# Binding a mixed nonpolar and charged surface on HDDC2

A surface where methionine, leucine and phenylalanine lie among charged side chains poses two problems at once. A binder must cover the oily groups closely while leaving the charges access to water or to polar partners. The site considered here, on the HD domain of the 5'-deoxynucleotidase HDDC2 from Dictyostelium discoideum, is such a surface. All structures and outcomes below come from computation, not measurement.

Target sequence: VSDHMYRMAMMGMCLDKKELIGEDGKEIDKMKIIKMALVHDLGESLVGDFTPHDKITKEEKYQLEKNAIIEITNTLSGEVGKEIFDLWQEYEDCKTNEALLVKDFDKFEMI

Starting minibinder, 75 residues long: SEERKRRAIEYIKRRKKRDKRKIKRAKKLYKRYKKKSKNKKKIRRYVRVVLPTMIRVYALELKALDIALRALEAA

In silico complex, binder last:
Amino acid sequence: VSDHMYRMAMMGMCLDKKELIGEDGKEIDKMKIIKMALVHDLGESLVGDFTPHDKITKEEKYQLEKNAIIEITNTLSGEVGKEIFDLWQEYEDCKTNEALLVKDFDKFEMI
Amino acid sequence: SEERKRRAIEYIKRRKKRDKRKIKRAKKLYKRYKKKSKNKKKIRRYVRVVLPTMIRVYALELKALDIALRALEAA
Repeated sequence: VSDHMYRMAMMGMCLDKKELIGEDGKEIDKMKIIKMALVHDLGESLVGDFTPHDKITKEEKYQLEKNAIIEITNTLSGEVGKEIFDLWQEYEDCKTNEALLVKDFDKFEMI
Repeated sequence: SEERKRRAIEYIKRRKKRDKRKIKRAKKLYKRYKKKSKNKKKIRRYVRVVLPTMIRVYALELKALDIALRALEAA
């Protein structure tokens, strides 16, 4: 659990210069990778334990996670809360090179 | 304290076994994906960035665990 997040952040730390270039030639923000790895599972950790046995659509789960993160980040200073939310949202959107890379790390770190 | 030492050694040995399996699997996946990396950006990312980085991280952890284990056994 926390061991998983630590290892994900270490993968970001150990990226070499050549690896910080996307397949499209764009530069990848190493610090964003590390931060995103730390927060990527935040929504699931907050709501996953509360989910009933019954099926939930992907959209319903996403909204539950999103609402939980908004509630928690509102307890932080505006700048800090916004950064955490923006990183989680970017990870969930899975469109930037940073998000794609963190998703890949998560995929292969799982067994 | 002898019990704590024994528990720590056992924990370290379990972690080393896990890390070795992770490295072995990552190397196997690297070889498999390298054959397939021709026209797929996703697979090129796996081979160029993801799997090599995972191997380096687990190898670093193994080195740290070896140092810790030798220190405990020498004490």

Each trial edits the working design, the best binder so far, and is compared with it. Edits carry forward only when the prediction improves.

## The middle of the binder's second helix

Binder Val49 rests against target Glu19 and Leu101. What happens to binding on changing Val49 to Ile?

Predicted binding stays about level. Isoleucine meets the same residues, while binder Arg48 loses its salt bridge to target Glu23. The extra carbon apparently adds little, and valine stays.

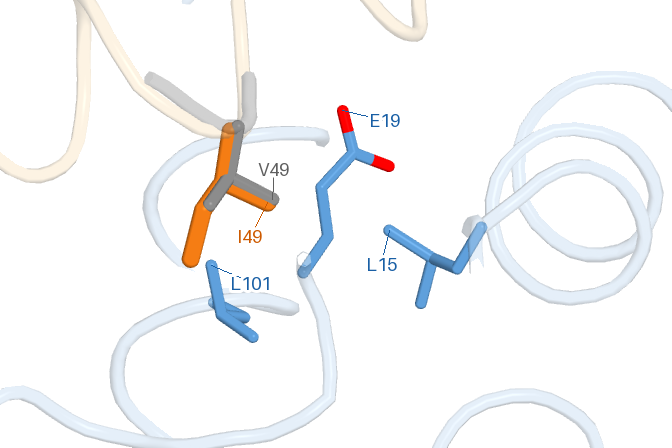
Val49 to Ile, with the old side chain gray, the new one orange, and target Leu15, Glu19 and Leu101 blue. The close-ups each come from a single predicted structure, whose polar contacts are dashed; the text counts only contacts that most of the models share.

Binder Leu51 lies against target Phe108. Is there any binding benefit from Leu51 to Asp?

None: it is a large predicted liability. No reliable bound arrangement emerges, so new contacts cannot be read. A carboxylate is probably costly to draw out of water beside an aromatic ring.

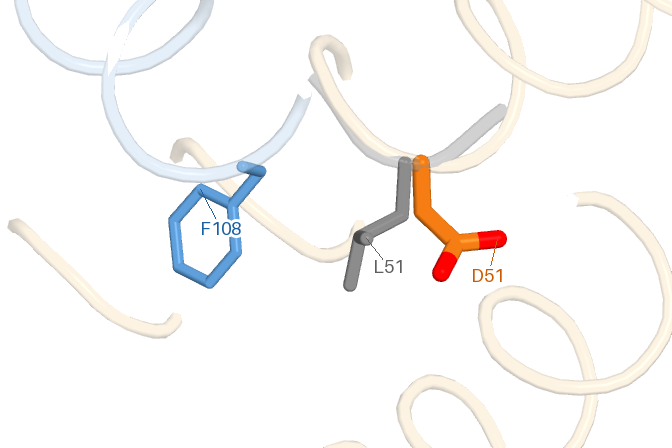
Leu51 to Asp beside target Phe108.

Binder Ala26, in the first helix, has no consistent target contact, while Val50 touches target Asp104, Phe105 and Phe108. In what direction, if any, do Ala26 to Met and Val50 to Thr together move binding?

Upward, by prediction, and both edits enter the working design. Thr50 keeps valine's neighbors and adds a hydrogen bond to Asp104, whereas Met26 finds no regular partner. Binder Lys22 and Arg45 gain contacts, while binder Arg18, Tyr46 and Arg48 lose polar ones. Threonine plausibly helps by offering a hydroxyl within valine's shape, but neither edit is tested alone, so the credit remains unassigned.

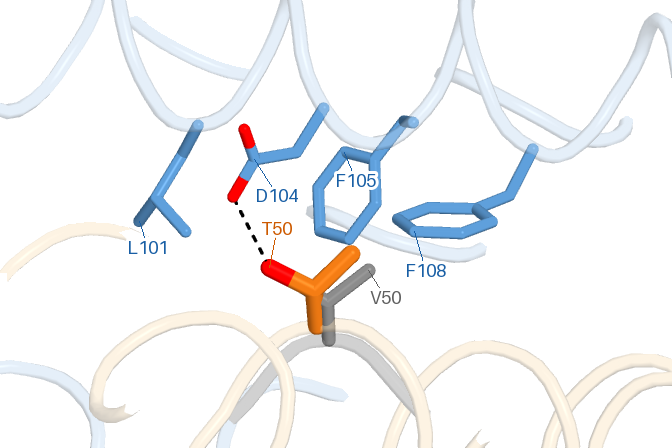
Val50 to Thr among target Leu101, Asp104, Phe105 and Phe108.

Binder Thr50 now bonds to target Asp104 beside the phenylalanines, and binder Pro52 only grazes target Glu19. Do Thr50 to Phe and Pro52 to Arg give better affinity than the working design has?

No, predicted affinity is far poorer, and the binder cannot be placed with confidence. Phenylalanine may be too bulky, or removing proline may reshape the helix. This trial cannot separate the two.

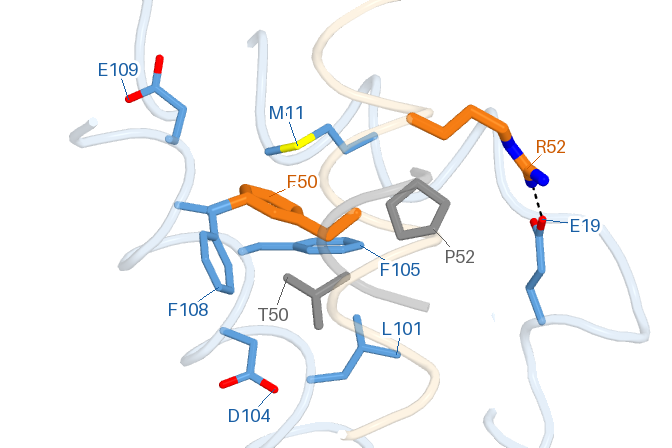
Thr50 to Phe and Pro52 to Arg, with target Glu19, Asp104, Phe105 and Phe108.

## Around the target's phenylalanines and Arg7

Binder Met54 nestles among target Met11, Phe105, Phe108 and Glu109, and binder Tyr58 hydrogen-bonds to target Arg7 and Glu109. Are Met54 to Trp and Tyr58 to Gln together likely to harm binding or help it?

The prediction is that they harm it. Trp54 retains only Met11 and Phe108, Gln58 scarcely reaches Arg7, and binder Lys22 loses its hydrogen bonds to the target backbone. Both a poorly fitting ring and the loss of tyrosine's bonds could contribute.

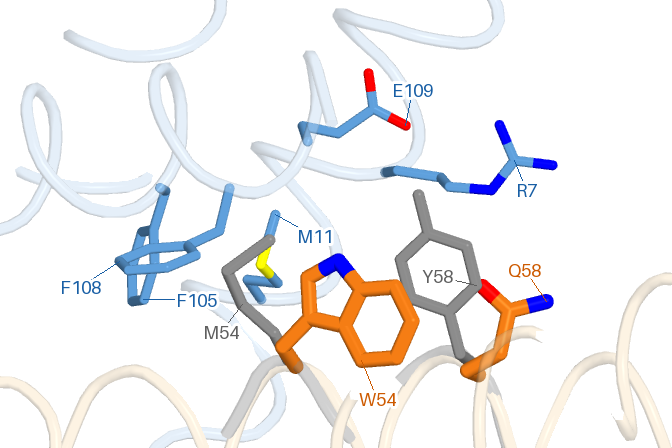
Met54 to Trp and Tyr58 to Gln, with target Arg7, Met11, Phe105, Phe108 and Glu109.

## Along the second helix

Binder Val47 makes no lasting contact with the target. Is Val47 to Arg an upgrade or a downgrade?

Neither; it is a sideways move in predicted binding. Arginine finds no steady partner either, which probably explains why so different a side chain is tolerated.

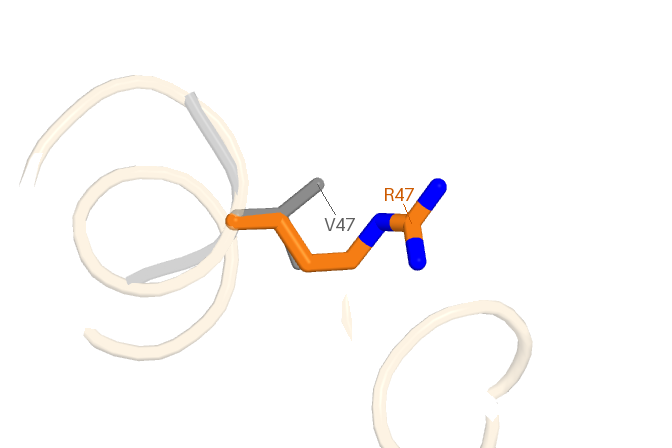
Val47 to Arg, with no target residue near enough to draw.

Binder Met54 still meets target Met11, Phe105, Phe108 and Glu109. What happens with Met54 to Trp alone?

Predicted binding falls sharply. Tryptophan touches target Arg7, Met11, Phe105 and Glu109 and hydrogen-bonds to the Phe105 backbone, but it leaves Phe108, as does binder Lys22. Although binder Met26 and Leu29 gain contacts, the rigid ring seems to fit less well than flexible methionine. The milder loss alongside Gln58 might mean that a smaller neighbor gives it room.

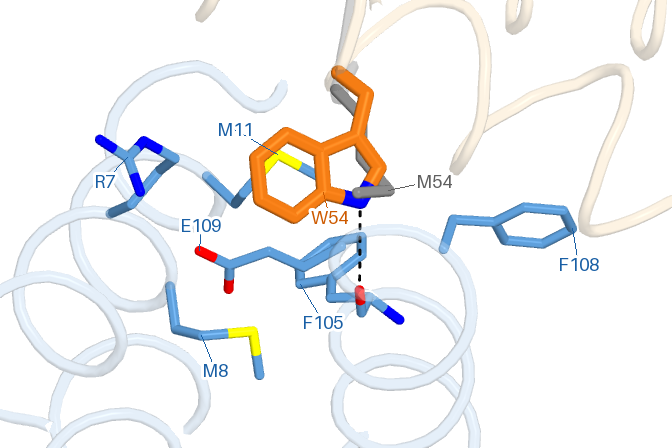
Met54 to Trp among target Arg7, Met8, Met11, Phe105, Phe108 and Glu109.

Binder Thr50 sits against target Asp104, Phe105 and Phe108. Does Thr50 to His bring any benefit?

No, it carries a heavy predicted cost and yields no dependable complex. Histidine can form hydrogen bonds, so the likelier trouble is its size and shape, a reading consistent with the earlier phenylalanine trial.

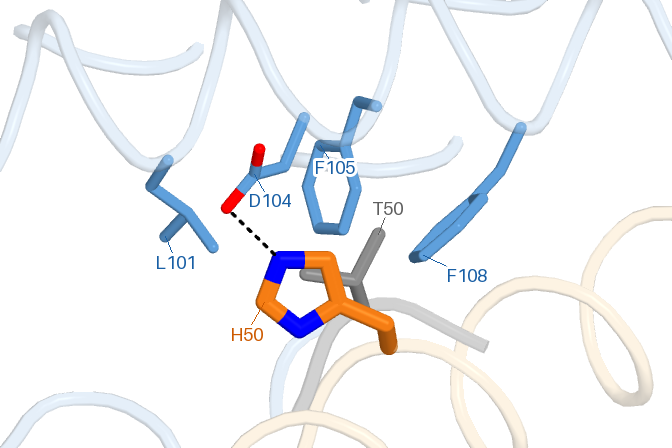
Thr50 to His among target Leu101, Asp104, Phe105 and Phe108.

## Target Met11 and the nearby acidic loop

Binder Thr53 touches target Met11, Leu15 and Phe105 and hydrogen-bonds to Glu19. Which way, if any, does Thr53 to Leu move binding?

Predicted binding hardly moves. Leucine trades the hydrogen bond for contact with target Cys14. Binder Arg18 and Met26 gain contacts, but binder Thr50 loses its bond to target Asp104 and binder Met54 parts from Phe105. The gains and losses may cancel.

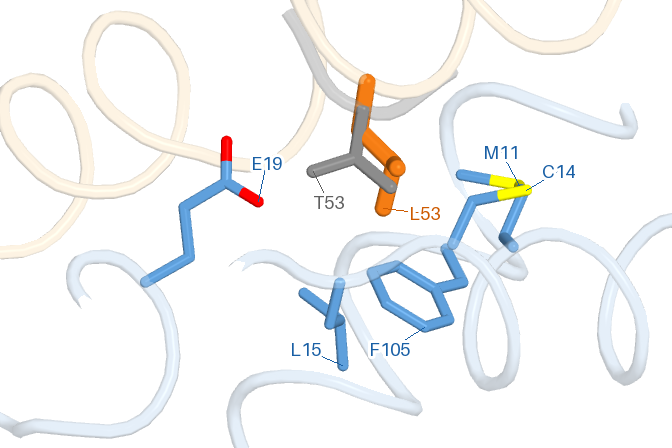
Thr53 to Leu among target Met11, Cys14, Leu15, Glu19 and Phe105.

Binder Arg48 hydrogen-bonds to the backbone of target Lys18 and Ile21, while binder Val49 meets target Glu19 and Leu101. Do Arg48 to Asp and Val49 to Asn improve on the working design's affinity?

No, computed affinity is much poorer. Asp48 loses the backbone bonds and brings negative charge near target Glu23. Asn49 bonds to the Glu19 backbone but gives up Leu101. Repulsion and lost packing are plausible causes, though neither edit is isolated.

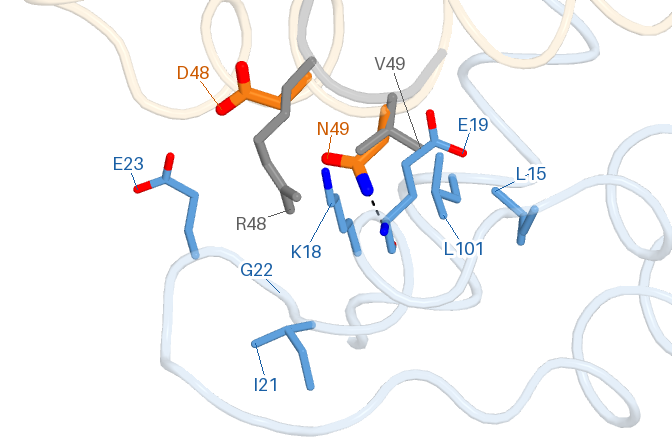
Arg48 to Asp and Val49 to Asn, with target Lys18, Glu19, Ile21, Glu23 and Leu101.

Binder Met54 links target Met11 with Phe105, Phe108 and Glu109. Is Met54 to Asp likely to be harmful, neutral or beneficial?

It is predicted to be very harmful. Aspartate forms a salt bridge with target Arg7 and still touches Met11, but it abandons both phenylalanines and approaches the like charge of Glu109. Binder Lys22 also loses its backbone bonds. The salt bridge apparently cannot repay these losses.

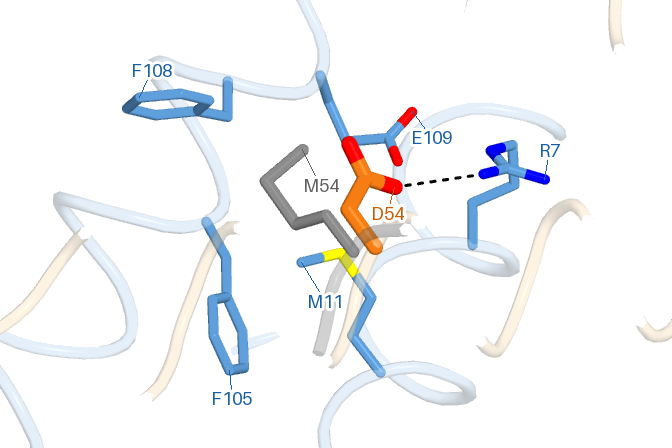
Met54 to Asp among target Arg7, Met11, Phe105, Phe108 and Glu109.

## The rim of the interface

Binder Arg56 forms salt bridges with target Asp16 and Glu19 and bonds to the Cys14 backbone. Is Arg56 to Tyr a step up or down?

Neither, according to the prediction. Tyrosine simply leans on Cys14, and binder Thr53 loses its bond to Glu19. The contacts do not explain why these losses cost so little.

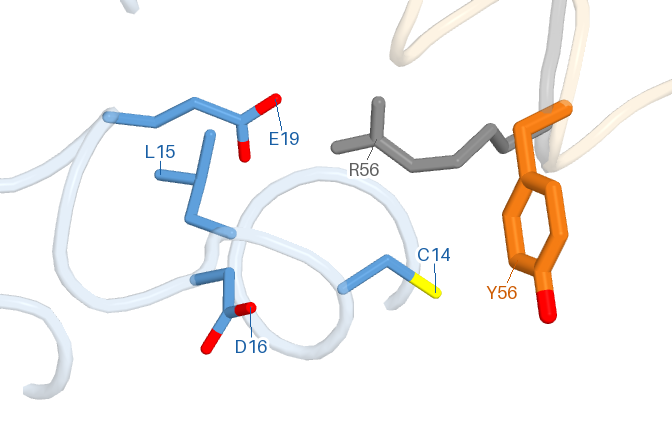
Arg56 to Tyr beside target Cys14, Leu15, Asp16 and Glu19.

Binder Arg18, in the first helix, lies near another positive residue, target Arg7. What follows from Arg18 to Leu?

Expected binding is essentially unchanged. Leucine has no persistent target contact, and the repulsion it removes is probably weak, perhaps because water screens it.

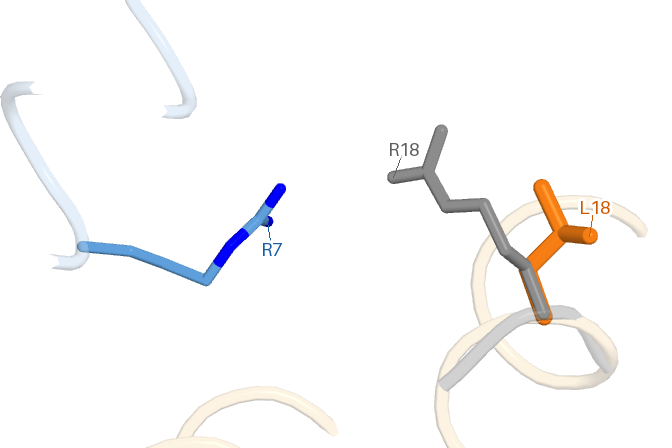
Arg18 to Leu near target Arg7.

Binder Tyr33 touches target Phe108, and binder Arg44 forms a salt bridge with target Glu23. Is anything gained from Tyr33 to Met with Arg44 to Lys?

The prediction shows neither benefit nor harm. Met33 keeps the Phe108 contact. Lys44 only brushes Glu23, but binder Arg48 takes up a salt bridge there, which may compensate.

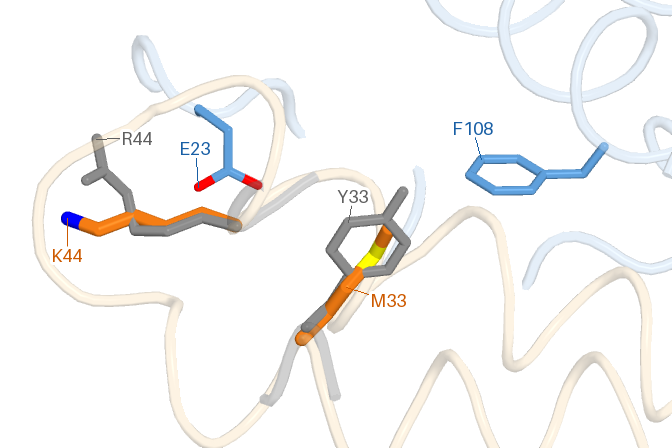
Tyr33 to Met and Arg44 to Lys, with target Glu23 and Phe108.

## Opposite target Glu19

Binder Pro52 makes only glancing contact with target Glu19. In what direction, if any, does Pro52 to Asn move binding?

Steeply downward, by prediction, with no trustworthy bound structure. So faint a contact cannot account for this. Proline restricts the backbone and can bend a helix, so it may hold its neighbors in position, which would also fit the earlier trial containing Arg52.

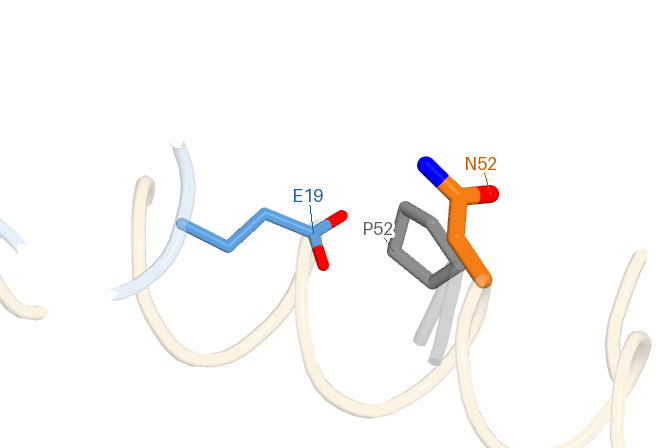
Pro52 to Asn near target Glu19.

Binder Thr53 still bonds to target Glu19 amid Met11, Leu15 and Phe105. Does Thr53 to Val give better affinity than the working design has?

Yes, predicted affinity is better, and the edit is kept. Valine retains the nonpolar contacts, adds target Cys14 and drops the hydrogen bond. Leucine reaches the same residues without a gain, so shape probably matters: valine swaps threonine's hydroxyl for a methyl while leaving the contacts of binder Thr50 and Met54 intact.

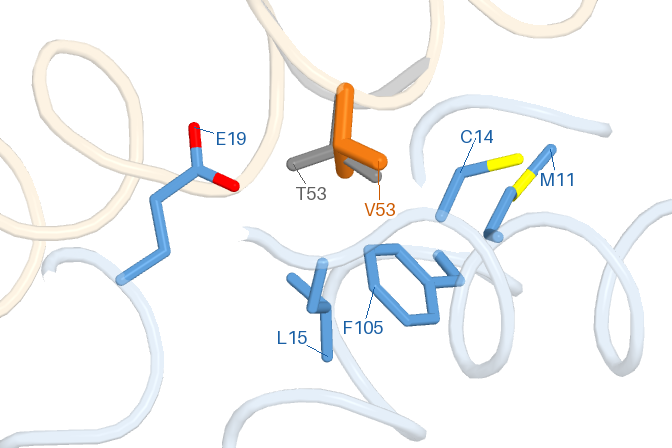
Thr53 to Val among target Met11, Cys14, Leu15, Glu19 and Phe105.

## The whole interface

The best design carries Ala26 to Met, Val50 to Thr and Thr53 to Val. Its interface is confidently modelled, and its predicted binding is far better than the starting design's.

Final sequence: SEERKRRAIEYIKRRKKRDKRKIKRMKKLYKRYKKKSKNKKKIRRYVRVTLPVMIRVYALELKALDIALRALEAA

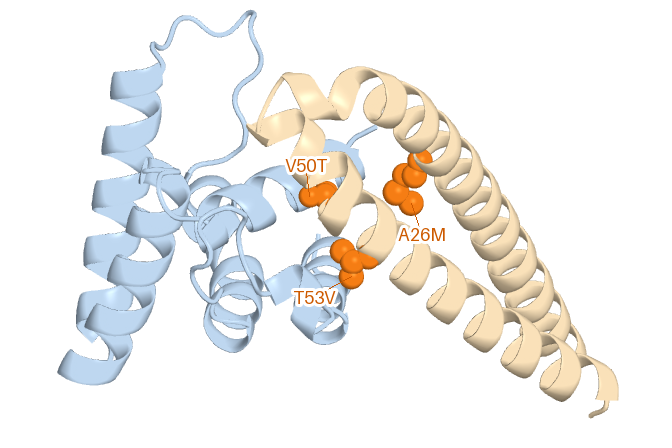
The final complex, with the target pale blue, the binder pale orange, and side chains that differ from the start as orange spheres.

The predictions favor a closely fitted second helix. They prefer small, branched threonine at binder position 50, against target Asp104, Phe105 and Phe108, although its gain comes paired with Met26. They also favor leucine at 51 against Phe108, proline at 52, compact nonpolar valine at 53, and flexible methionine at 54 between target Met11 and the phenylalanines. Toward the target's acidic loop, they support arginine at binder position 48 with valine or isoleucine at 49.

Binder positions 18, 33, 44, 47 and 56 tolerate the replacements tried, without predicted gain. The predictions argue against rings at 50, tryptophan at 54, aspartate at 51 or 54, the pairing of Asp48 with Asn49, and removal of Pro52.